Scientist: The target is a PqqD family peptide modification chaperone from Streptomyces, possibly one domain of it.

Target: MLTVAPGVYHADTEQGTAILNTRTGQWLSLAPAATQVWREALRHGSVDGLADRIAVPAGLDPAATQAAVARCVAALLEHGVLIDVARPVARRRRRWWR

Starting nanobody: QVQLVESGGGVVQPGRSLRLSCAASGSILFIDIMGWYRQAPGKQRELVASIRTYNGRTNYADSVKGRFTISRDNSKNTMYLQMNSLKPEDTAVYYCYAKDSLLSRGGGADRSDYWGQGTQVTVSS

Backbone model:
């Protein structure tokens, strides 16, 4: 489940998104396509289905678009502005409390 | 993995026109600039024209302003260079170029330039 990292702030700009990571002091600027990926991740916790929603109307290769979206998510994770929070597995918690 | 395929080069007489094409395919979602560079024998590669994919803003080398026009067909992911009033000085290998700009300004973690194979343009009598 993708979510914004602690200490990271973001704001919409006319042409995309500005992101401040207060832990590193780094600023990032996202272009419109990367902003789509960012917003999808924050709104839904995942980017599942986004590549197809982009590729089909635009006439892009769906597999190549999926790879591009995945690369964008990987870059956002690498810069520490997104984190992937493991969802609690109900079976695992029940085992530990038995 | 972006692939750029140029076409349209050839031999023409001075004063004539050519139109170059560059088809982009692959992981092109984050390409934000496309353009043309050229390299004449014994010279450094130089920018000819570029276009920003998001808003269509163009930039031209002074030596080609008013003669060359860059454009894009968004529906085909193809960029064009219309070269009018060609001069012998325009003789060069022309390279399609694309810049992937996933993150910028302090973040630049995934910056990649992609180049086509080049197409020869020769302007001679």
């Amino acid at each position: 489940m993708l979510t914004v990292a602690p200490g990271v702030y973001h704001a919409d700009t006319e042409q995309g998104t500005a992101i401040l990571n207060t832990r590193t002091g780094q600023w990032l600027s996202l272009a419109p396509a990367a902003t789509q990926v960012w917003r999808e991740a924050l709104r839904h916790g995942s980017v599942d289905g986004l590549a197809d929603r982009i590729a089909v109307p635009a006439g892009l290769d769906p597999a190549a678009t999926q790879a591009a979206v995945a690369r964008c998510v990987a870059a956002l994770l690498e810069h520490g502005v997104l984190i992937d929070v493991a969802r609690p597995v109900a079976r695992r918690r029940r085992r530990w409390w038995r | 993995q972006v692939q750029l395929v140029e076409s349209g080069g050839g031999v023409v007489q001075p004063g004539r026109s050519l139109r170059l094409s560059c088809a982009a395919s692959g992981s092109i979602l984050f390409i934000d600039i496309m353009g043309w560079y050229r390299q004449a024998p014994g010279k450094q590669r130089e920018l000819v024209a570029s276009i920003r994919t998001y808003n269509g803003r163009t930039n031209y080398a002074d030596s080609v302003k008013g003669r060359f026009t860059i454009s894009r067909d968004n529906s085909k992911n193809t960029m064009y260079l219309q070269m009018n009033s060609l001069k012998p000085e325009d003789t060069a290998v022309y390279y399609c170029y694309a810049k992937d700009s996933l993150l910028s300004r302090g973040g630049g973690a995934d910056r990649s330039d992609y180049w086509g194979q080049g197409t020869q343009v020769t302007v001679s009598s």

Where does the nanobody sit?

Colleague: Against helices carrying target A33, A68 and R71, and a neighboring strand around S29. Numbering is sequential along each chain. All structures and outcomes here are computed, not measured.

Scientist: The first step is D100R, S104T and R105K in CDR3. D100 forms a salt bridge with target R71, S104 pairs backbones with S29, and R105 grazes W27 and L28. Is predicted binding up, down or flat?

Colleague: Down, with no reliable pose. Arginine facing target R71 probably turns attraction into repulsion, though the other substitutions may contribute.

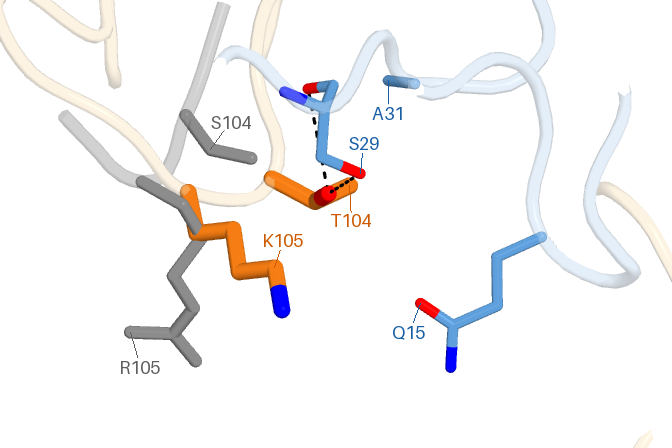
S104T and R105K near target Q15, S29 and A31, with old side chains gray, new ones orange and target residues blue. Dashes in these pictures mark polar contacts in a single prediction; the discussion ignores those that don't recur across predictions.

Scientist: What's the likely effect of L102F with S104I? L102 rests against target R71 and C72, and S104 has that backbone bond.

Colleague: Likely a gain in binding, making this the current lead. F102 adds target A75 and a backbone hydrogen bond with A31. I104 keeps the S29 bond and packs against Q15, L30 and A31. Both plausibly bury more nonpolar surface.

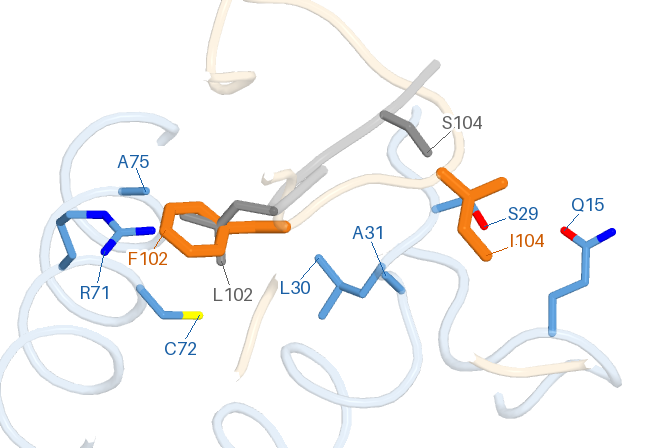
L102F and S104I with target S29, L30, A31, R71, C72 and A75.

Scientist: Is L29G with S101H predicted to bind less well than the current lead? L29, in CDR1, touches target A33 and I54, while S101 brushes A31.

Colleague: Yes, much weaker binding is predicted, and the pose is uncertain. Glycine removes a hydrophobic side chain and may loosen the loop.

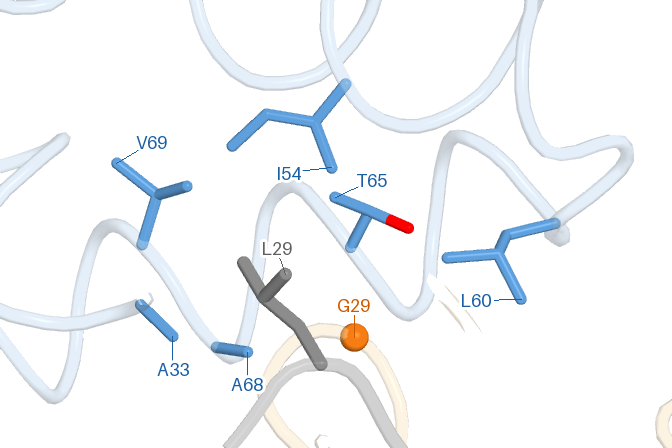
L29G near target A33 and I54.

Scientist: Now L29I and F30E. Beside L29, F30 nestles among target A33, A34, V37, A68, V69 and C72. Up, down or flat?

Colleague: Sharply down in the prediction, without a dependable pose. Burying glutamate in that nonpolar pocket is probably costly, and isoleucine's branching may also matter.

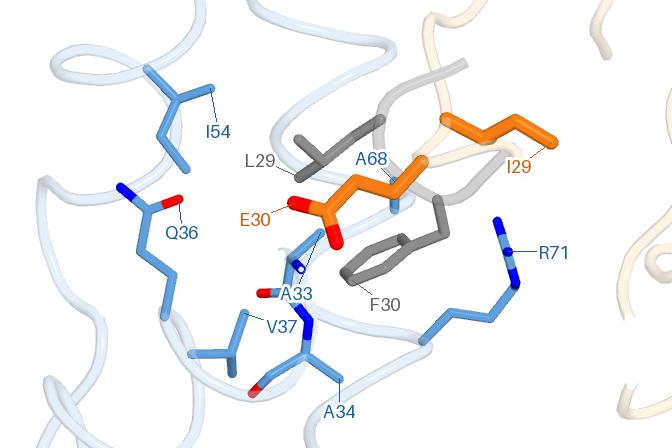
F30E and L29I, laid onto the earlier pose, near target A33, V37 and I54.

Scientist: What about F30W, Y54V and I104H? F30 occupies that pocket, CDR2's Y54 lies against target P32, and I104 covers Q15, L30 and A31.

Colleague: Likely a large loss in binding. No pose is convincing. Tryptophan may crowd the pocket, while valine has less reach and histidine is more polar.

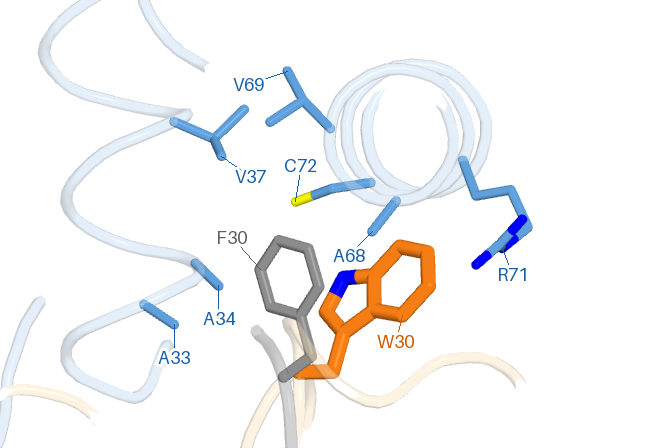
F30W among target A33, V37, V69 and C72.

Scientist: Would one expect I28L, F30Y and D100S to trail the current lead? I28 touches target L60, F30 the pocket, and D100 R71.

Colleague: Yes, far weaker binding is expected, with no clear placement. Serine cannot form the salt bridge, and tyrosine's hydroxyl may lack a partner in the pocket.

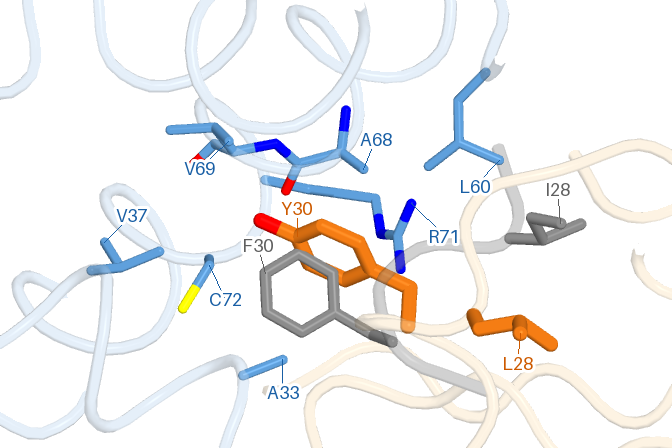
F30Y and I28L, laid onto the earlier pose, near target V37, L60 and V69.

Scientist: Next, F102Y and I104H. F102 lies against target R71, C72 and A75, and I104 against Q15, L30 and A31. Which way does predicted binding go?

Colleague: Down, and the pose is unreliable. Both add polarity where hydrocarbon packed, which may be the cost.

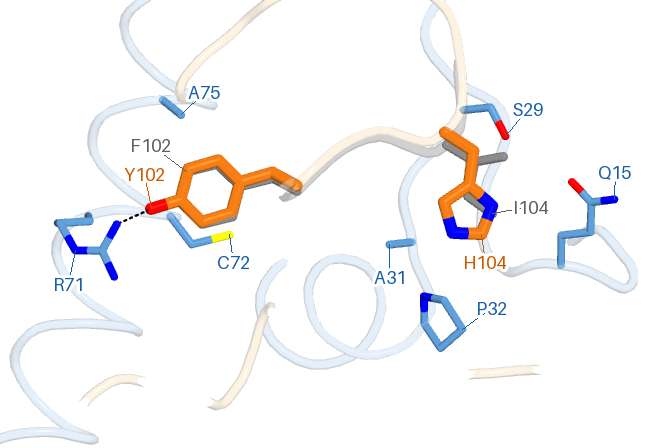
F102Y and I104H near target A31, R71, C72 and A75.

Scientist: What's the likely effect of D32N, S101D and L103Y? D32 has no consistent contact, S101 grazes target A31, and L103 touches L28 and L30.

Colleague: Likely a large gain in binding, so all three join the current lead. Y103 retains both leucine contacts and hydrogen-bonds to target H79. N32 only brushes A31, and D101 makes no lasting contact. Tyrosine's combination of ring and hydroxyl is a plausible explanation, but its share isn't isolated.

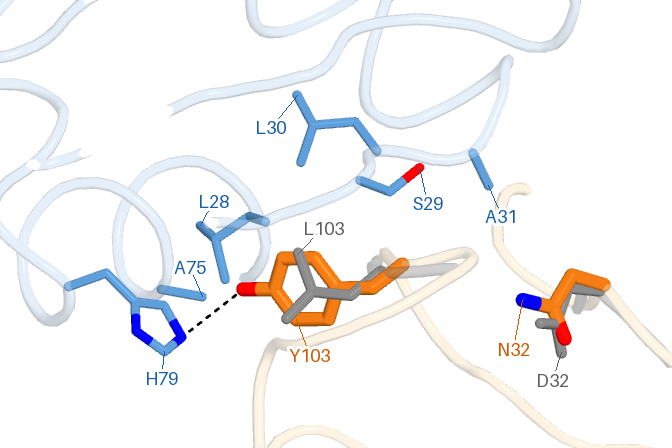
L103Y and D32N with target L28, L30, A31 and H79.

Scientist: Is weaker binding expected with G26N and Y103H? G26 skims target A64, and Y103 has the contacts you just described.

Colleague: Yes, predicted binding is much weaker, with no trustworthy pose. Histidine is shorter and more polar, so it may fail to cover the leucines while reaching target H79.

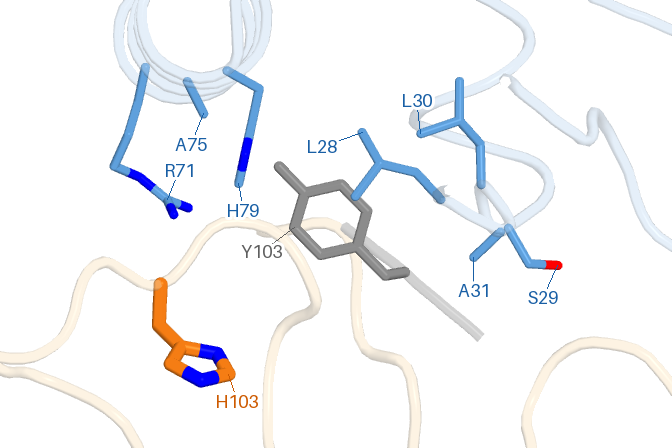
Y103H, laid onto the earlier pose, near target L28, L30 and H79.

Scientist: Take F30L with Y103H, changing the pocket residue and the partner of target H79. Up, down or flat?

Colleague: Predicted binding is far down, and placement is uncertain. Leucine may underfill the pocket, but Y103H appears in both this loss and the previous one.

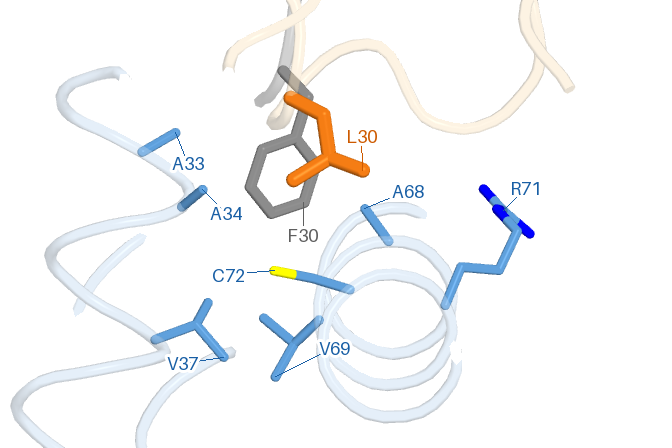
F30L among target A33, V37, V69 and C72.

Scientist: And the likely effect of L29T, N55Q and D100Q? L29 touches target A33 and I54, N55 grazes Q15, and D100 pairs with R71.

Colleague: Likely a large loss in binding, without a settled pose. Threonine offers less hydrophobic surface and glutamine at 100 has no charge, so two contacts probably suffer.

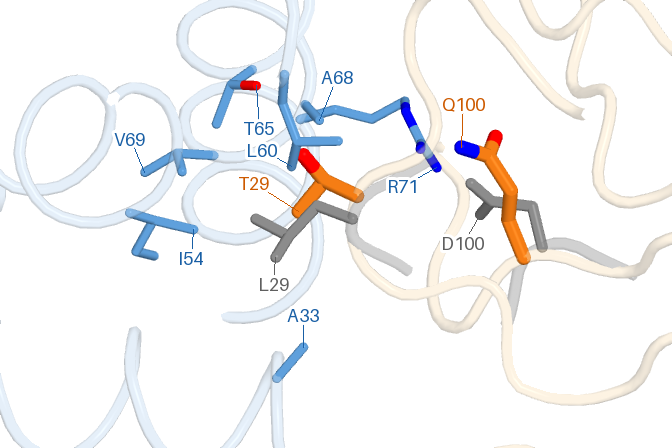
L29T and D100Q, laid onto the earlier pose, near target A33, I54 and R71.

Scientist: Is the variant with F30G, Y54W and I104F expected to bind less well than the current lead? F30 sits in the pocket, Y54 against target Q15 and P32, and I104 along Q15 and S29 to A31.

Colleague: Yes, far weaker binding is predicted. No credible pose emerges. Glycine would empty the pocket, which obscures whether the larger rings are tolerated.

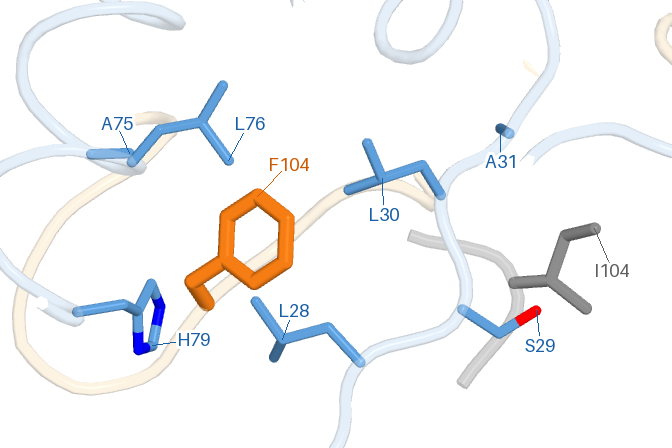
I104F, laid onto the earlier pose, near target S29, L30 and A31.

Scientist: Then G26S, Y54V and D100E, at the contacts with target A64, with Q15 and P32, and with R71, respectively. Up, down or flat?

Colleague: Steeply down, as predicted binding goes. S26 still grazes target A64 and E100 keeps the salt bridge, but V54 loses steady contact. That suggests the tyrosine's packing matters, although glutamate's extra length could also hurt.

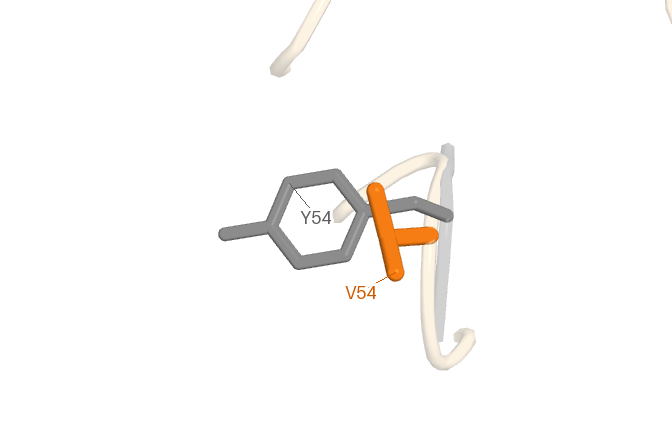
Y54V, with the old binder laid onto the new pose and no target residue close enough to draw.

Scientist: What's the likely effect of D100P and G106L? D100 pairs with target R71, and G106 brushes W27 and L28.

Colleague: Likely a large loss in binding, with the pose in doubt. Proline removes the charge, and both substitutions could restrict CDR3's backbone.

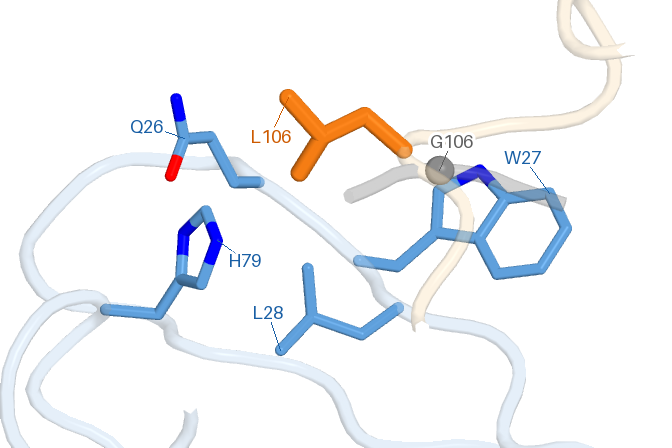
G106L near target Q26, W27 and L28.

Scientist: Would S27I, F30I and F102W be expected to weaken binding? S27 skims target A64 and A68, F30 fills the pocket, and F102 meets R71, C72 and A75.

Colleague: Yes, modelled binding is much weaker, and no pose is dependable. Both phenylalanine sites may be selective for shape, with isoleucine too short and tryptophan too broad.

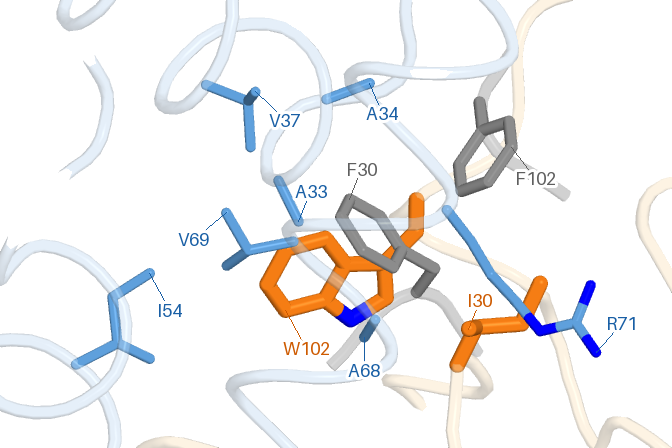
F102W and F30I near target A33, V37, V69 and R71.

Scientist: Consider G26I, R105H and G107H. G26 grazes target A64, while the backbones of R105 and G107 hydrogen-bond to S29 and H79, respectively. Up, down or flat?

Colleague: Far down in the prediction, and the pose shifts. I26 meets target A68. H105 packs against W27 and L28, bonding to W27's backbone and to S29, while H107 merely brushes T24 and Q26. But binder I28 leaves target L60, and binder L29 trades A33 and I54 for L60. The new contacts apparently don't repay those lost.

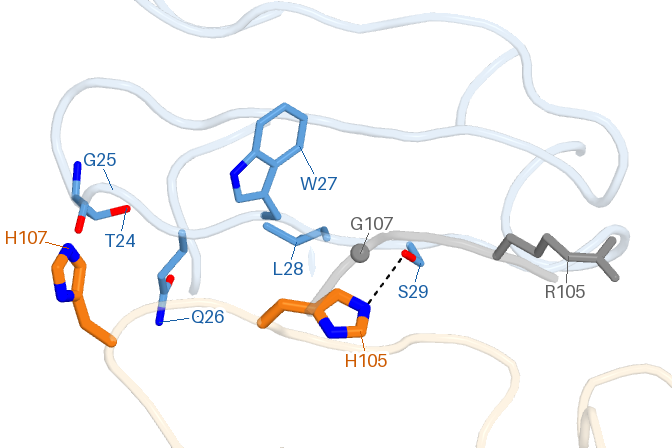
R105H and G107H near target Q26, W27, L28 and S29, with the old binder laid onto the new pose.

Scientist: What's the likely effect of N32R, Y54G and I104T? N32 grazes target A31, Y54 touches Q15 and P32, and I104 covers Q15 and S29 to A31.

Colleague: Likely a loss in binding. R32 packs against target A31, and T104 keeps A31 and adds a hydrogen bond to S29's backbone. However, T104 gives up Q15 and L30, and G54 has no steady contact. Lost packing probably outweighs the additions.

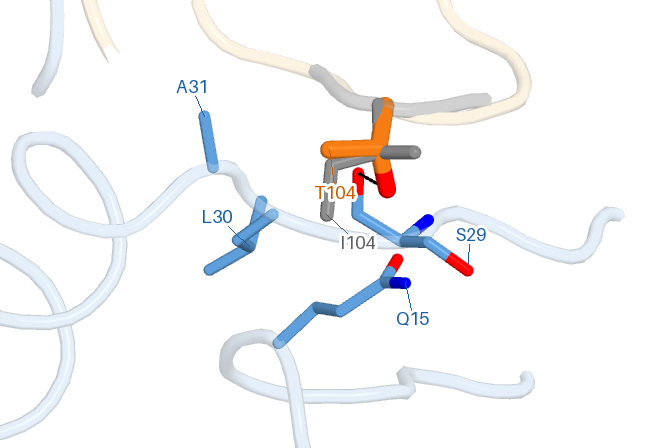
I104T with target Q15, S29, L30 and A31.

Scientist: Which design comes out best?

Colleague: The one carrying D32N, S101D, L102F, L103Y and S104I. It has a confident modelled interface and far better predicted binding than the start.

Final design: QVQLVESGGGVVQPGRSLRLSCAASGSILFINIMGWYRQAPGKQRELVASIRTYNGRTNYADSVKGRFTISRDNSKNTMYLQMNSLKPEDTAVYYCYAKDDFYIRGGGADRSDYWGQGTQVTVSS

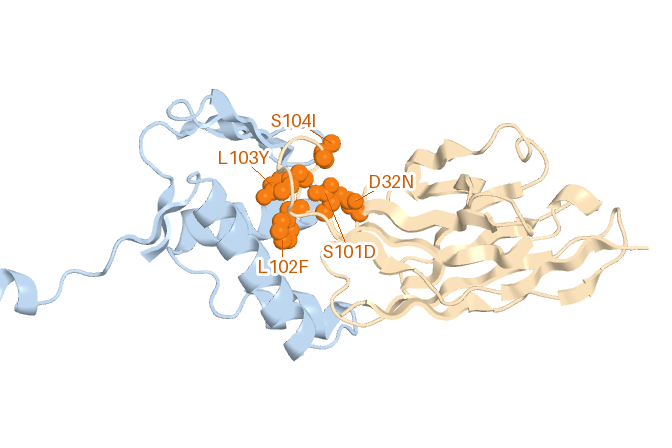
The final complex, with the target pale blue, the binder pale orange and side chains differing from the start as orange spheres.

Scientist: So what does this target want from a binder?

Colleague: The predictions favor hydrophobic packing supported by a few well-placed polar bonds. In CDR1, that means phenylalanine at 30 for the nonpolar pocket, with I28 and L29 against target L60, A33 and I54. In CDR2, it means tyrosine at 54 against target Q15 and P32.

In CDR3, they favor aspartate at 100 for target R71, phenylalanine at 102 against R71, C72 and A75, and tyrosine at 103 spanning L28, L30 and H79. Isoleucine at 104 supplies packing, while the loop's backbone bonds to target S29, A31 and H79.

They disfavor resizing F30 or making it polar, removing the negative charge at 100, shrinking 29 or 54, and putting histidine at 103 or 104. Since substitutions always came in groups, each single-position preference remains an inference.